Biochemist: One aspartate stands out in this site: a negative charge on a target helix, with hydrophobic residues close by. The target is a thioesterase from Alphaproteobacteria, and the binder is an 81-residue minibinder.
Target sequence: MTTQPTQGHDGPYPTPIVVTGRSVLPEWIDYNGHMNVAYYGLAFDNAIDQMFDDHIGNGEAYVRAAAQGMFVLQSNMQFLQELRLGQVFSVSFQLIDHDTKRLHFWSEILLDGQVCATQEVLAMHVDLTTKRSAVFPDWLQRRLARLQADHATLARPERLGAKLGIRRGRAPS
Starting binder: MEVVNFLFRGKSDSEEEAGRSEEEAEEDLEELAEGALEELLEQYDEDEIEEVSELEAVIRLKDEKGRLFVQFKVTVILPDS
The aspartate is D45. What meets it in the starting design?

Structural biologist: The binder's R9, on its first strand, forms a salt bridge with D45, and the ring of the binder's F69 rests against it. Nearby, binder K11 reaches the target's N46 and D49. Further along, the binder's first helix lies over the target's F71, V126, L128 and K131. All of this is modelled: the structures are computed, and the changes in binding are a model's predictions, not observations.

Biochemist: Take the first strand and that helix. F6 lies against the target's Q74, L7 pairs backbone to backbone with L73, and G35 only grazes K131 and R132. Does F6Y/L7R/G35H give the target a stronger partner than the reference?

Structural biologist: Yes, a stronger one is predicted, so all three replacements carry forward. H35 now hydrogen-bonds to R132 and packs against it, which may be part of the gain. Y6 and R7 hold their neighbors more loosely than F6 and L7 did, and no single replacement can be credited.

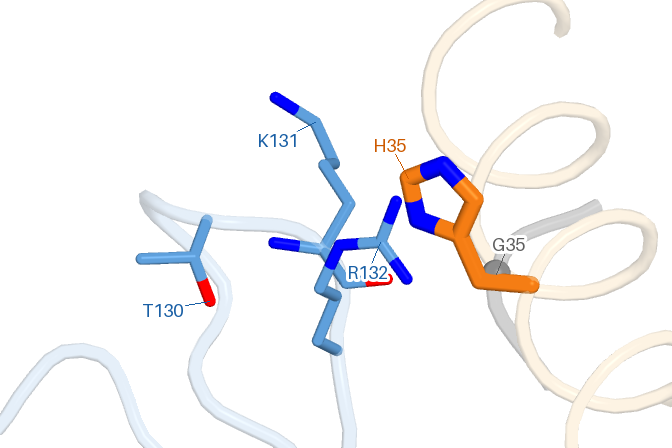
G35H near the target's T130, K131 and R132, with the old side chain in gray, the new one in orange and the target's residues in blue. Each close-up shows one of several predicted models, with close polar atoms joined by dashes; the text counts only contacts that most of the models share.

Biochemist: Stay on that strand. N5 has no steady contact, F8 packs on the target's F71 and L73, and G10 lightly meets F71. True or false: N5H/F8Y/G10I costs the binder some of its binding.

Structural biologist: True; a large loss is predicted, and the reference stands. Yet Y8 still covers F71 and L73, I10 adds packing on F71, and the binder's E31 gains a salt bridge with K131. The contacts don't explain the drop. One possibility is that tyrosine's hydroxyl sits poorly in a greasy spot.

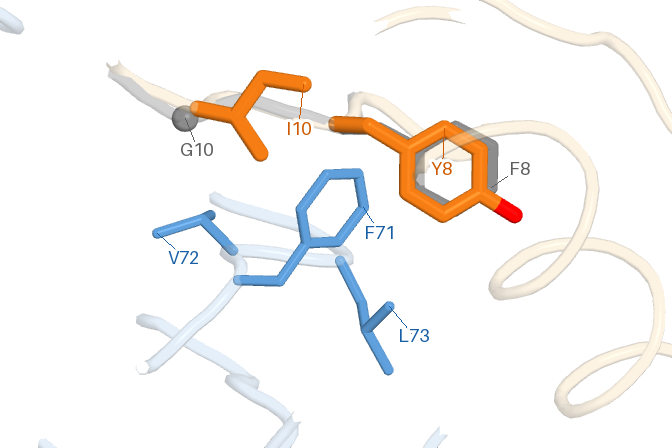
F8Y and G10I beside the target's F71, V72 and L73.

Biochemist: Now R9, which also hydrogen-bonds to the target's S75 and Q119. With it come D13, in a loop and paired with R64, and L32, on the helix against F71, V126 and K131. Is R9S/D13I/L32M likely to hurt the interaction?

Structural biologist: No, it probably stays about the same, so the reference is kept. S9 retains only the backbone pairing with V72, and I13 loses the salt bridge to R64. M32 keeps its predecessor's contacts and adds L128. K11 picks up a salt bridge with D45, which may offset part of what R9 gives up.

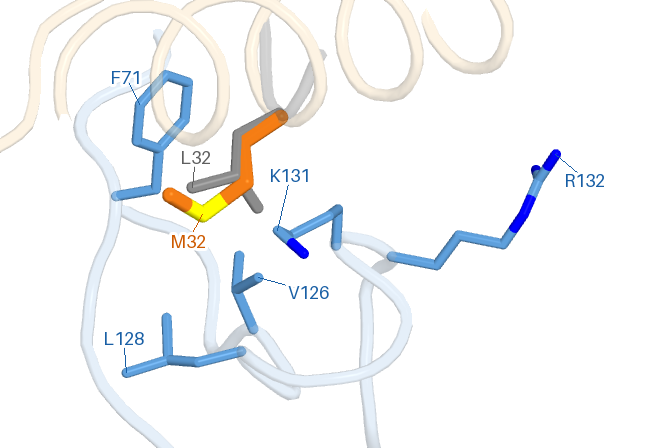
L32M among the target's F71, V126, L128, K131 and R132.

Biochemist: Try a large ring at the same strand position. E2 touches nothing steadily, and E17, in a loop, pairs with the target's R64. With E2Q/R9W/E17Y made, is the result a stronger or weaker binder?

Structural biologist: Weaker, by a large predicted margin; the reference stays. W9 still packs on V72 and pairs with its backbone, but the links to D45, S75 and Q119 are gone. K11 again turns to D45, just as it does beside S9, so losing R9's charge is not the whole story. The bulk of tryptophan may add to the problem, as may Y17's loss of the salt bridge to R64.

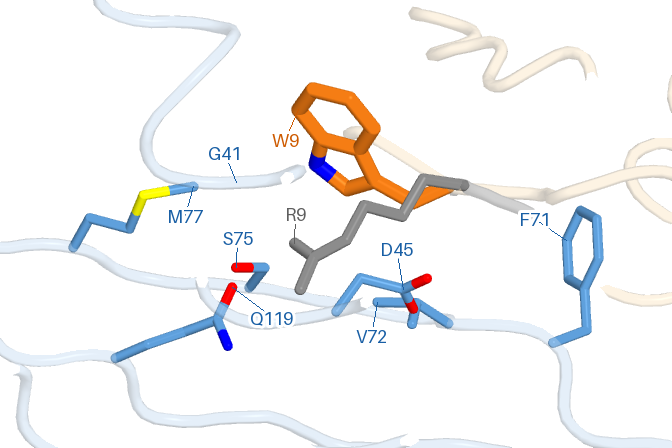
R9W near the target's G41, D45, F71, V72, S75, M77 and Q119.

Biochemist: Next, three aromatics. E39, on the helix, holds a salt bridge with the target's K101 and a hydrogen bond with S133. Is binding gained or reduced with R9F/L32W/E39F?

Structural biologist: Reduced, and the predicted fall is large, so nothing carries over. The model finds no placement it trusts, which leaves the new contacts unreadable. Phenylalanine cannot replace the charge that R9 offers D45 or that E39 offers K101, a plausible part of the trouble.

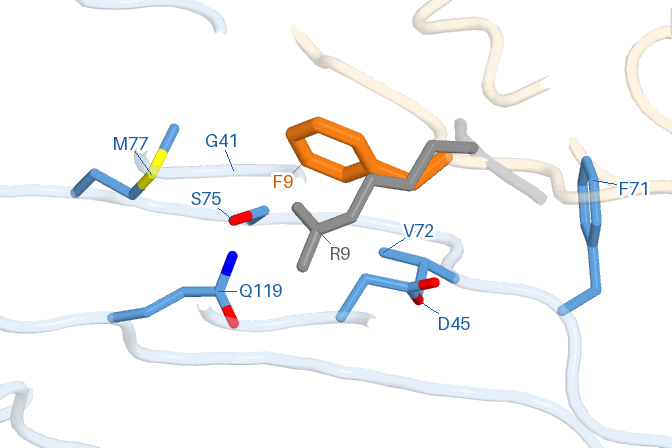
R9F with the target's G41, D45, F71, V72, S75, M77 and Q119.

Biochemist: Consider M1, which has no steady contact, the helix's L32 again, and L61, on the third strand against the target's A38 and Y39. Does binding get worse or better with the M1F/L32E/L61P variant?

Structural biologist: Worse, most likely, and by a lot; the reference is unchanged. Again no reliable placement emerges. L32E puts a negative charge where leucine meets F71 and V126, which probably counts against it, though proline in a strand is also a risk.

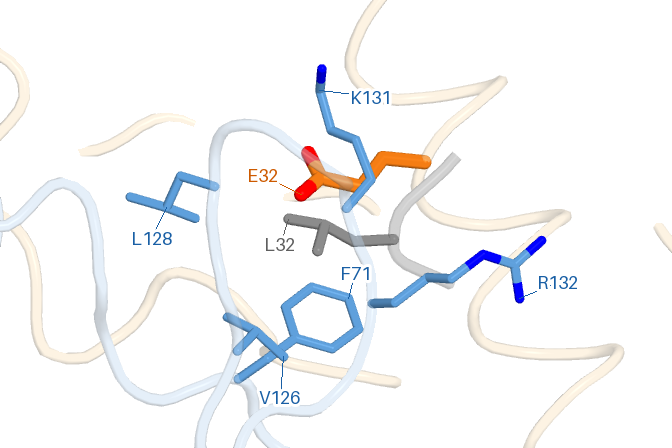
L32E laid onto the earlier design's pose, near the target's F71, V126, L128, K131 and R132.

Biochemist: Now F8 on F71 and L73, E31 on the helix against K131, and K65 in a loop, paired with the target's E60. Does F8L/E31Q/K65R make a stronger partner than the reference?

Structural biologist: A stronger one, by prediction, so these three join the earlier three in the reference. L8 covers the same two residues, Q31 still lies on K131, and R65 keeps the salt bridge to E60 despite having R64 close by. Elsewhere R7 gains backbone pairing with S75, and E39 packs on M124. Those additions may help, but nothing shows which replacement matters most.

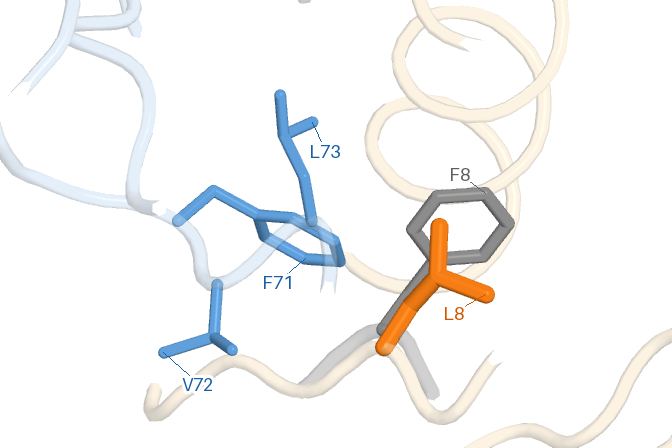
F8L beside the target's F71, V72 and L73.

Biochemist: Position 8 again, now a leucine. D28, on the helix, forms a salt bridge with K131, and L40 packs on L73. True or false: L8V/D28F/L40F costs the binder some binding.

Structural biologist: True; a plain loss is predicted, and the reference holds. V8 still meets F71 and L73. F28 packs on L128 and K131 but has no charge to offer the lysine, a likely weakness. F40 drops its contact with L73.

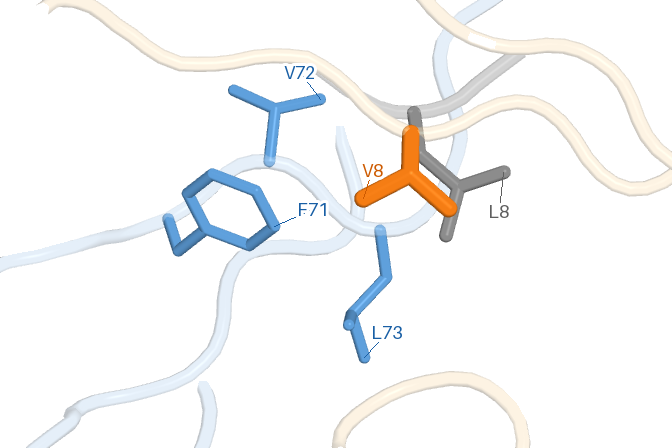
L8V beside the target's F71, V72 and L73.

Biochemist: K11 hydrogen-bonds to N46 and pairs with D49. Is K11P/D28E/L32M likely to hurt the interaction?

Structural biologist: Yes, severely, according to the prediction; the reference remains. P11 sits against G69, M70, F71 and V126 instead, with no charge for D49, which is the likeliest single cost. E28 packs on K131 without the salt bridge. M32 is in a variant predicted to be comparable earlier, so it is a less likely culprit.

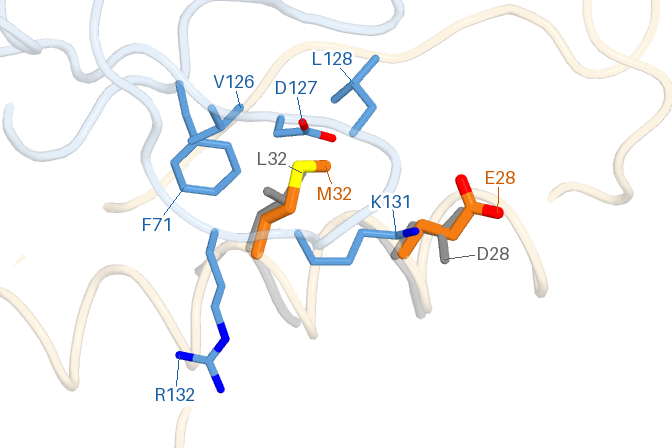
L32M and D28E near the target's F71, V126, D127, L128, K131 and R132.

Biochemist: Three separate contacts now: E38 on the helix, paired with R132; I59 on the third strand, against A38; and F69 on the fourth strand, against G41, L42 and D45. With E38L/I59G/F69L, stronger or weaker?

Structural biologist: Much weaker, the model predicts, so the reference stays. L38 and G59 have no steady contact, and L69 only brushes L42 and D45. The simplest inference is lost surface and lost charge at several points together, and the variant cannot rank them.

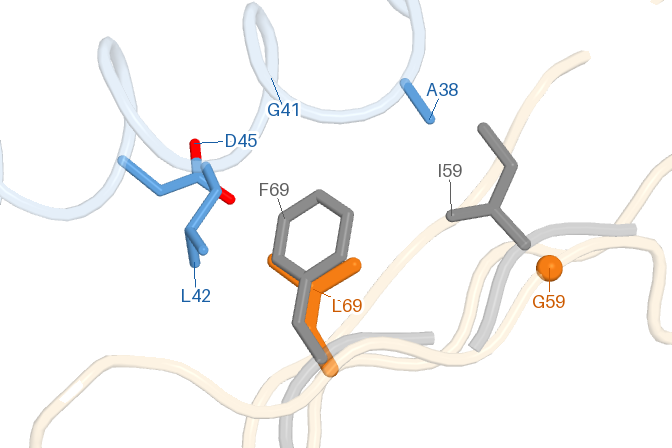
F69L and I59G near the target's A38, G41, L42 and D45.

Biochemist: Return to L32, E39 and F69. Is binding gained or reduced with L32W/E39N/F69H?

Structural biologist: Reduced, with another large predicted drop and no change to the reference. The model settles on no dependable pose. Tryptophan may be too big for the space leucine fills, but N39 also lacks the charge for K101, and histidine is a more polar ring than phenylalanine.

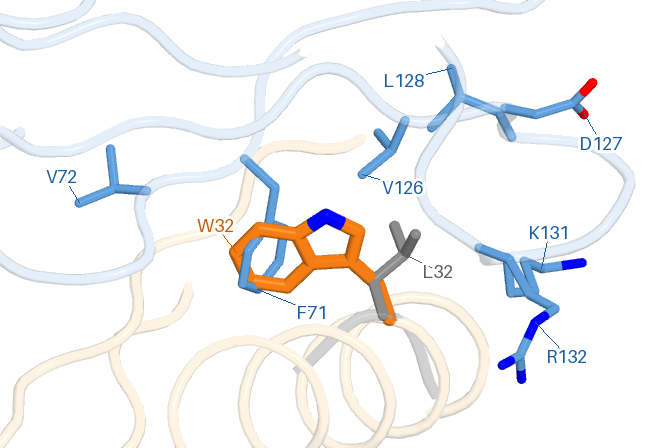
L32W laid onto the earlier design's pose, near the target's F71, V72, V126, D127, L128, K131 and R132.

Biochemist: Then E38 with R132, R65 with E60, and F69 on its helix patch. Does binding get worse or better with the E38K/R65F/F69N variant?

Structural biologist: Worse, most likely, and far worse; the reference is kept. No placement is reliable here either. E38K sets a positive charge where the target already has R132, so repulsion is a reasonable suspicion. R65F also removes the charge that serves E60.

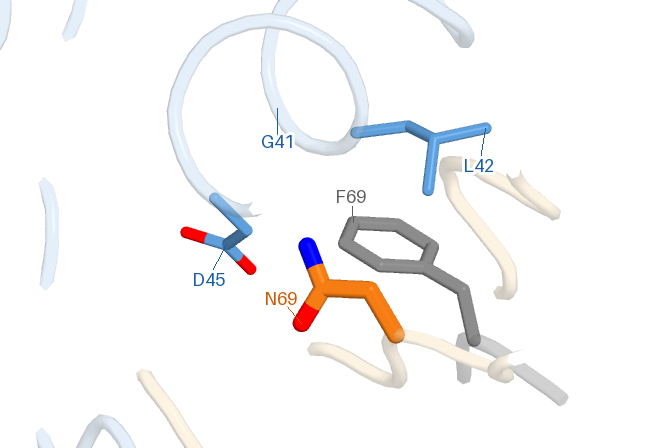
F69N laid onto the earlier design's pose, near the target's G41, L42 and D45.

Biochemist: What about tyrosine at three of these positions: does L32Y/E38Y/F69Y give the target a stronger partner than the reference?

Structural biologist: No, a far weaker one is predicted, and the reference stands. Y32 hydrogen-bonds to the backbone of L128 but no longer packs on V126. Y69 keeps G41 and L42 and leaves D45, while Y38 has no steady contact. Losing E38's charge opposite R132 is one probable cost.

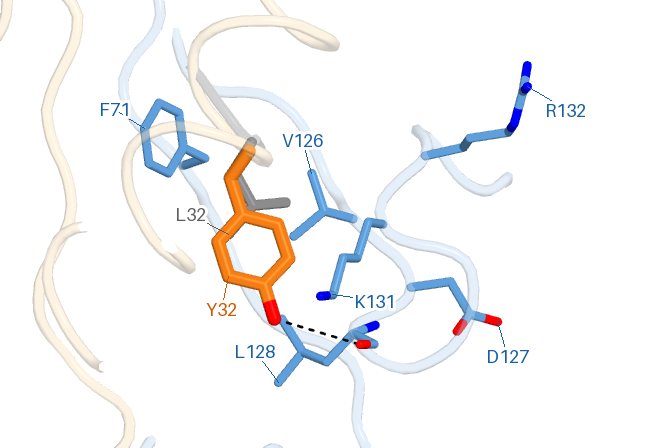
L32Y near the target's F71, V126, D127, L128, K131 and R132.

Biochemist: Gentler changes on the helix: L29 grazes F71, Q31 lies on K131, and E38 pairs with R132. True or false: L29I/Q31R/E38D costs the binder some binding.

Structural biologist: True; a plain loss is expected, so the reference is unchanged. I29 and R31 keep their predecessors' contacts, although R31 brings a positive charge to a lysine. D38 carries the right charge on a shorter side chain and loses R132, perhaps for want of reach. H35 also gives up its hydrogen bonds to R132 and S133.

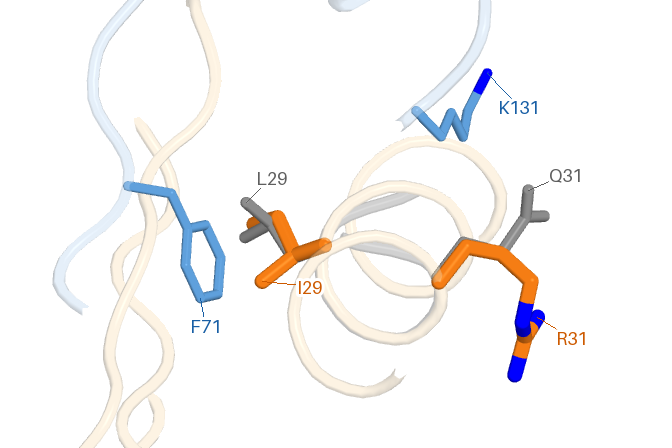
Q31R and L29I near the target's F71 and K131.

Biochemist: Back to the first strand, with L61 alongside. Is R9S/K11R/L61V likely to hurt the interaction?

Structural biologist: Yes, badly, by prediction, and the reference holds. The whole binder shifts, and none of the three new residues keeps a steady contact. R9S is part of a variant predicted to be comparable when K11 and L61 are intact, so suspicion falls on K11R, L61V or the combination.

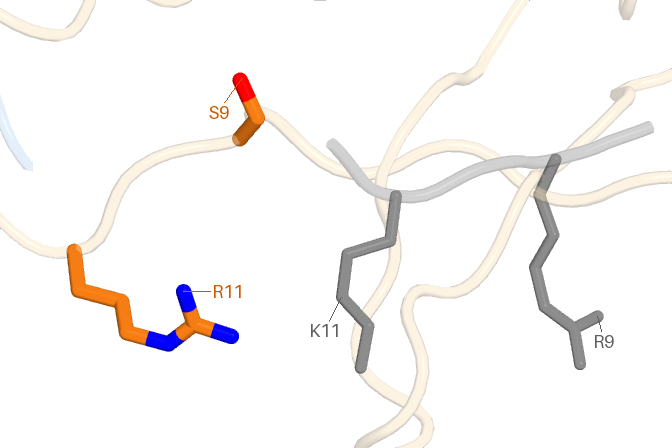
R9S and K11R, with the old binder laid onto the new pose and no target residue close enough to be drawn.

Biochemist: Which design stands as the overall best?

Structural biologist: The one carrying F6Y/L7R/F8L/E31Q/G35H/K65R, predicted to bind better than the start.
Final binder: MEVVNYRLRGKSDSEEEAGRSEEEAEEDLEQLAEHALEELLEQYDEDEIEEVSELEAVIRLKDERGRLFVQFKVTVILPDS

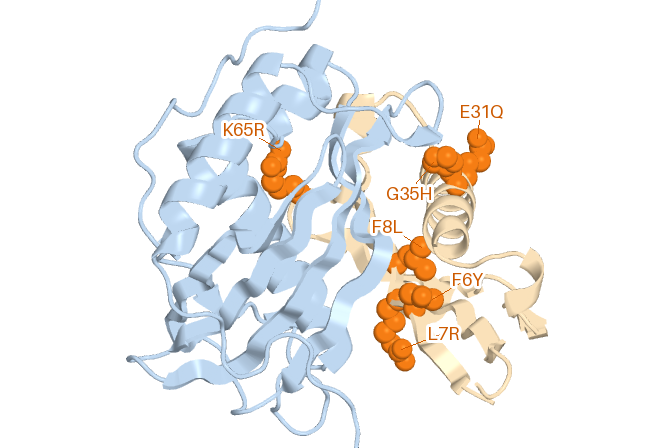
The whole final complex, with the target in pale blue, the binder in pale orange and the side chains that differ from the start as orange spheres.

Biochemist: So what does this target want from a binder?

Structural biologist: The predictions favor greasy side chains over F71 and its neighbors: leucine at 8 and 32, with methionine at 32 tolerated once. Glutamate, tryptophan and tyrosine at 32 appear only in much weaker variants. F69 suits G41, L42 and D45; leucine, histidine, asparagine and tyrosine there all accompany large losses. I59 and L61 cover A38 and Y39.

Charge matters around that core. Acids at 28, 38 and 39 answer K131, R132 and K101, and every variant that changes E38, even to aspartate, is predicted to be weaker. K11 serves N46 and D49, and R65 serves E60. R9 has the richest set of contacts, yet serine is tolerated there once, so the firmer advice is to avoid large aromatics at 9. H35 and Q31 suit the edge near R132 and K131.

Every variant changes three residues at once, so these are leanings for each position, not proofs.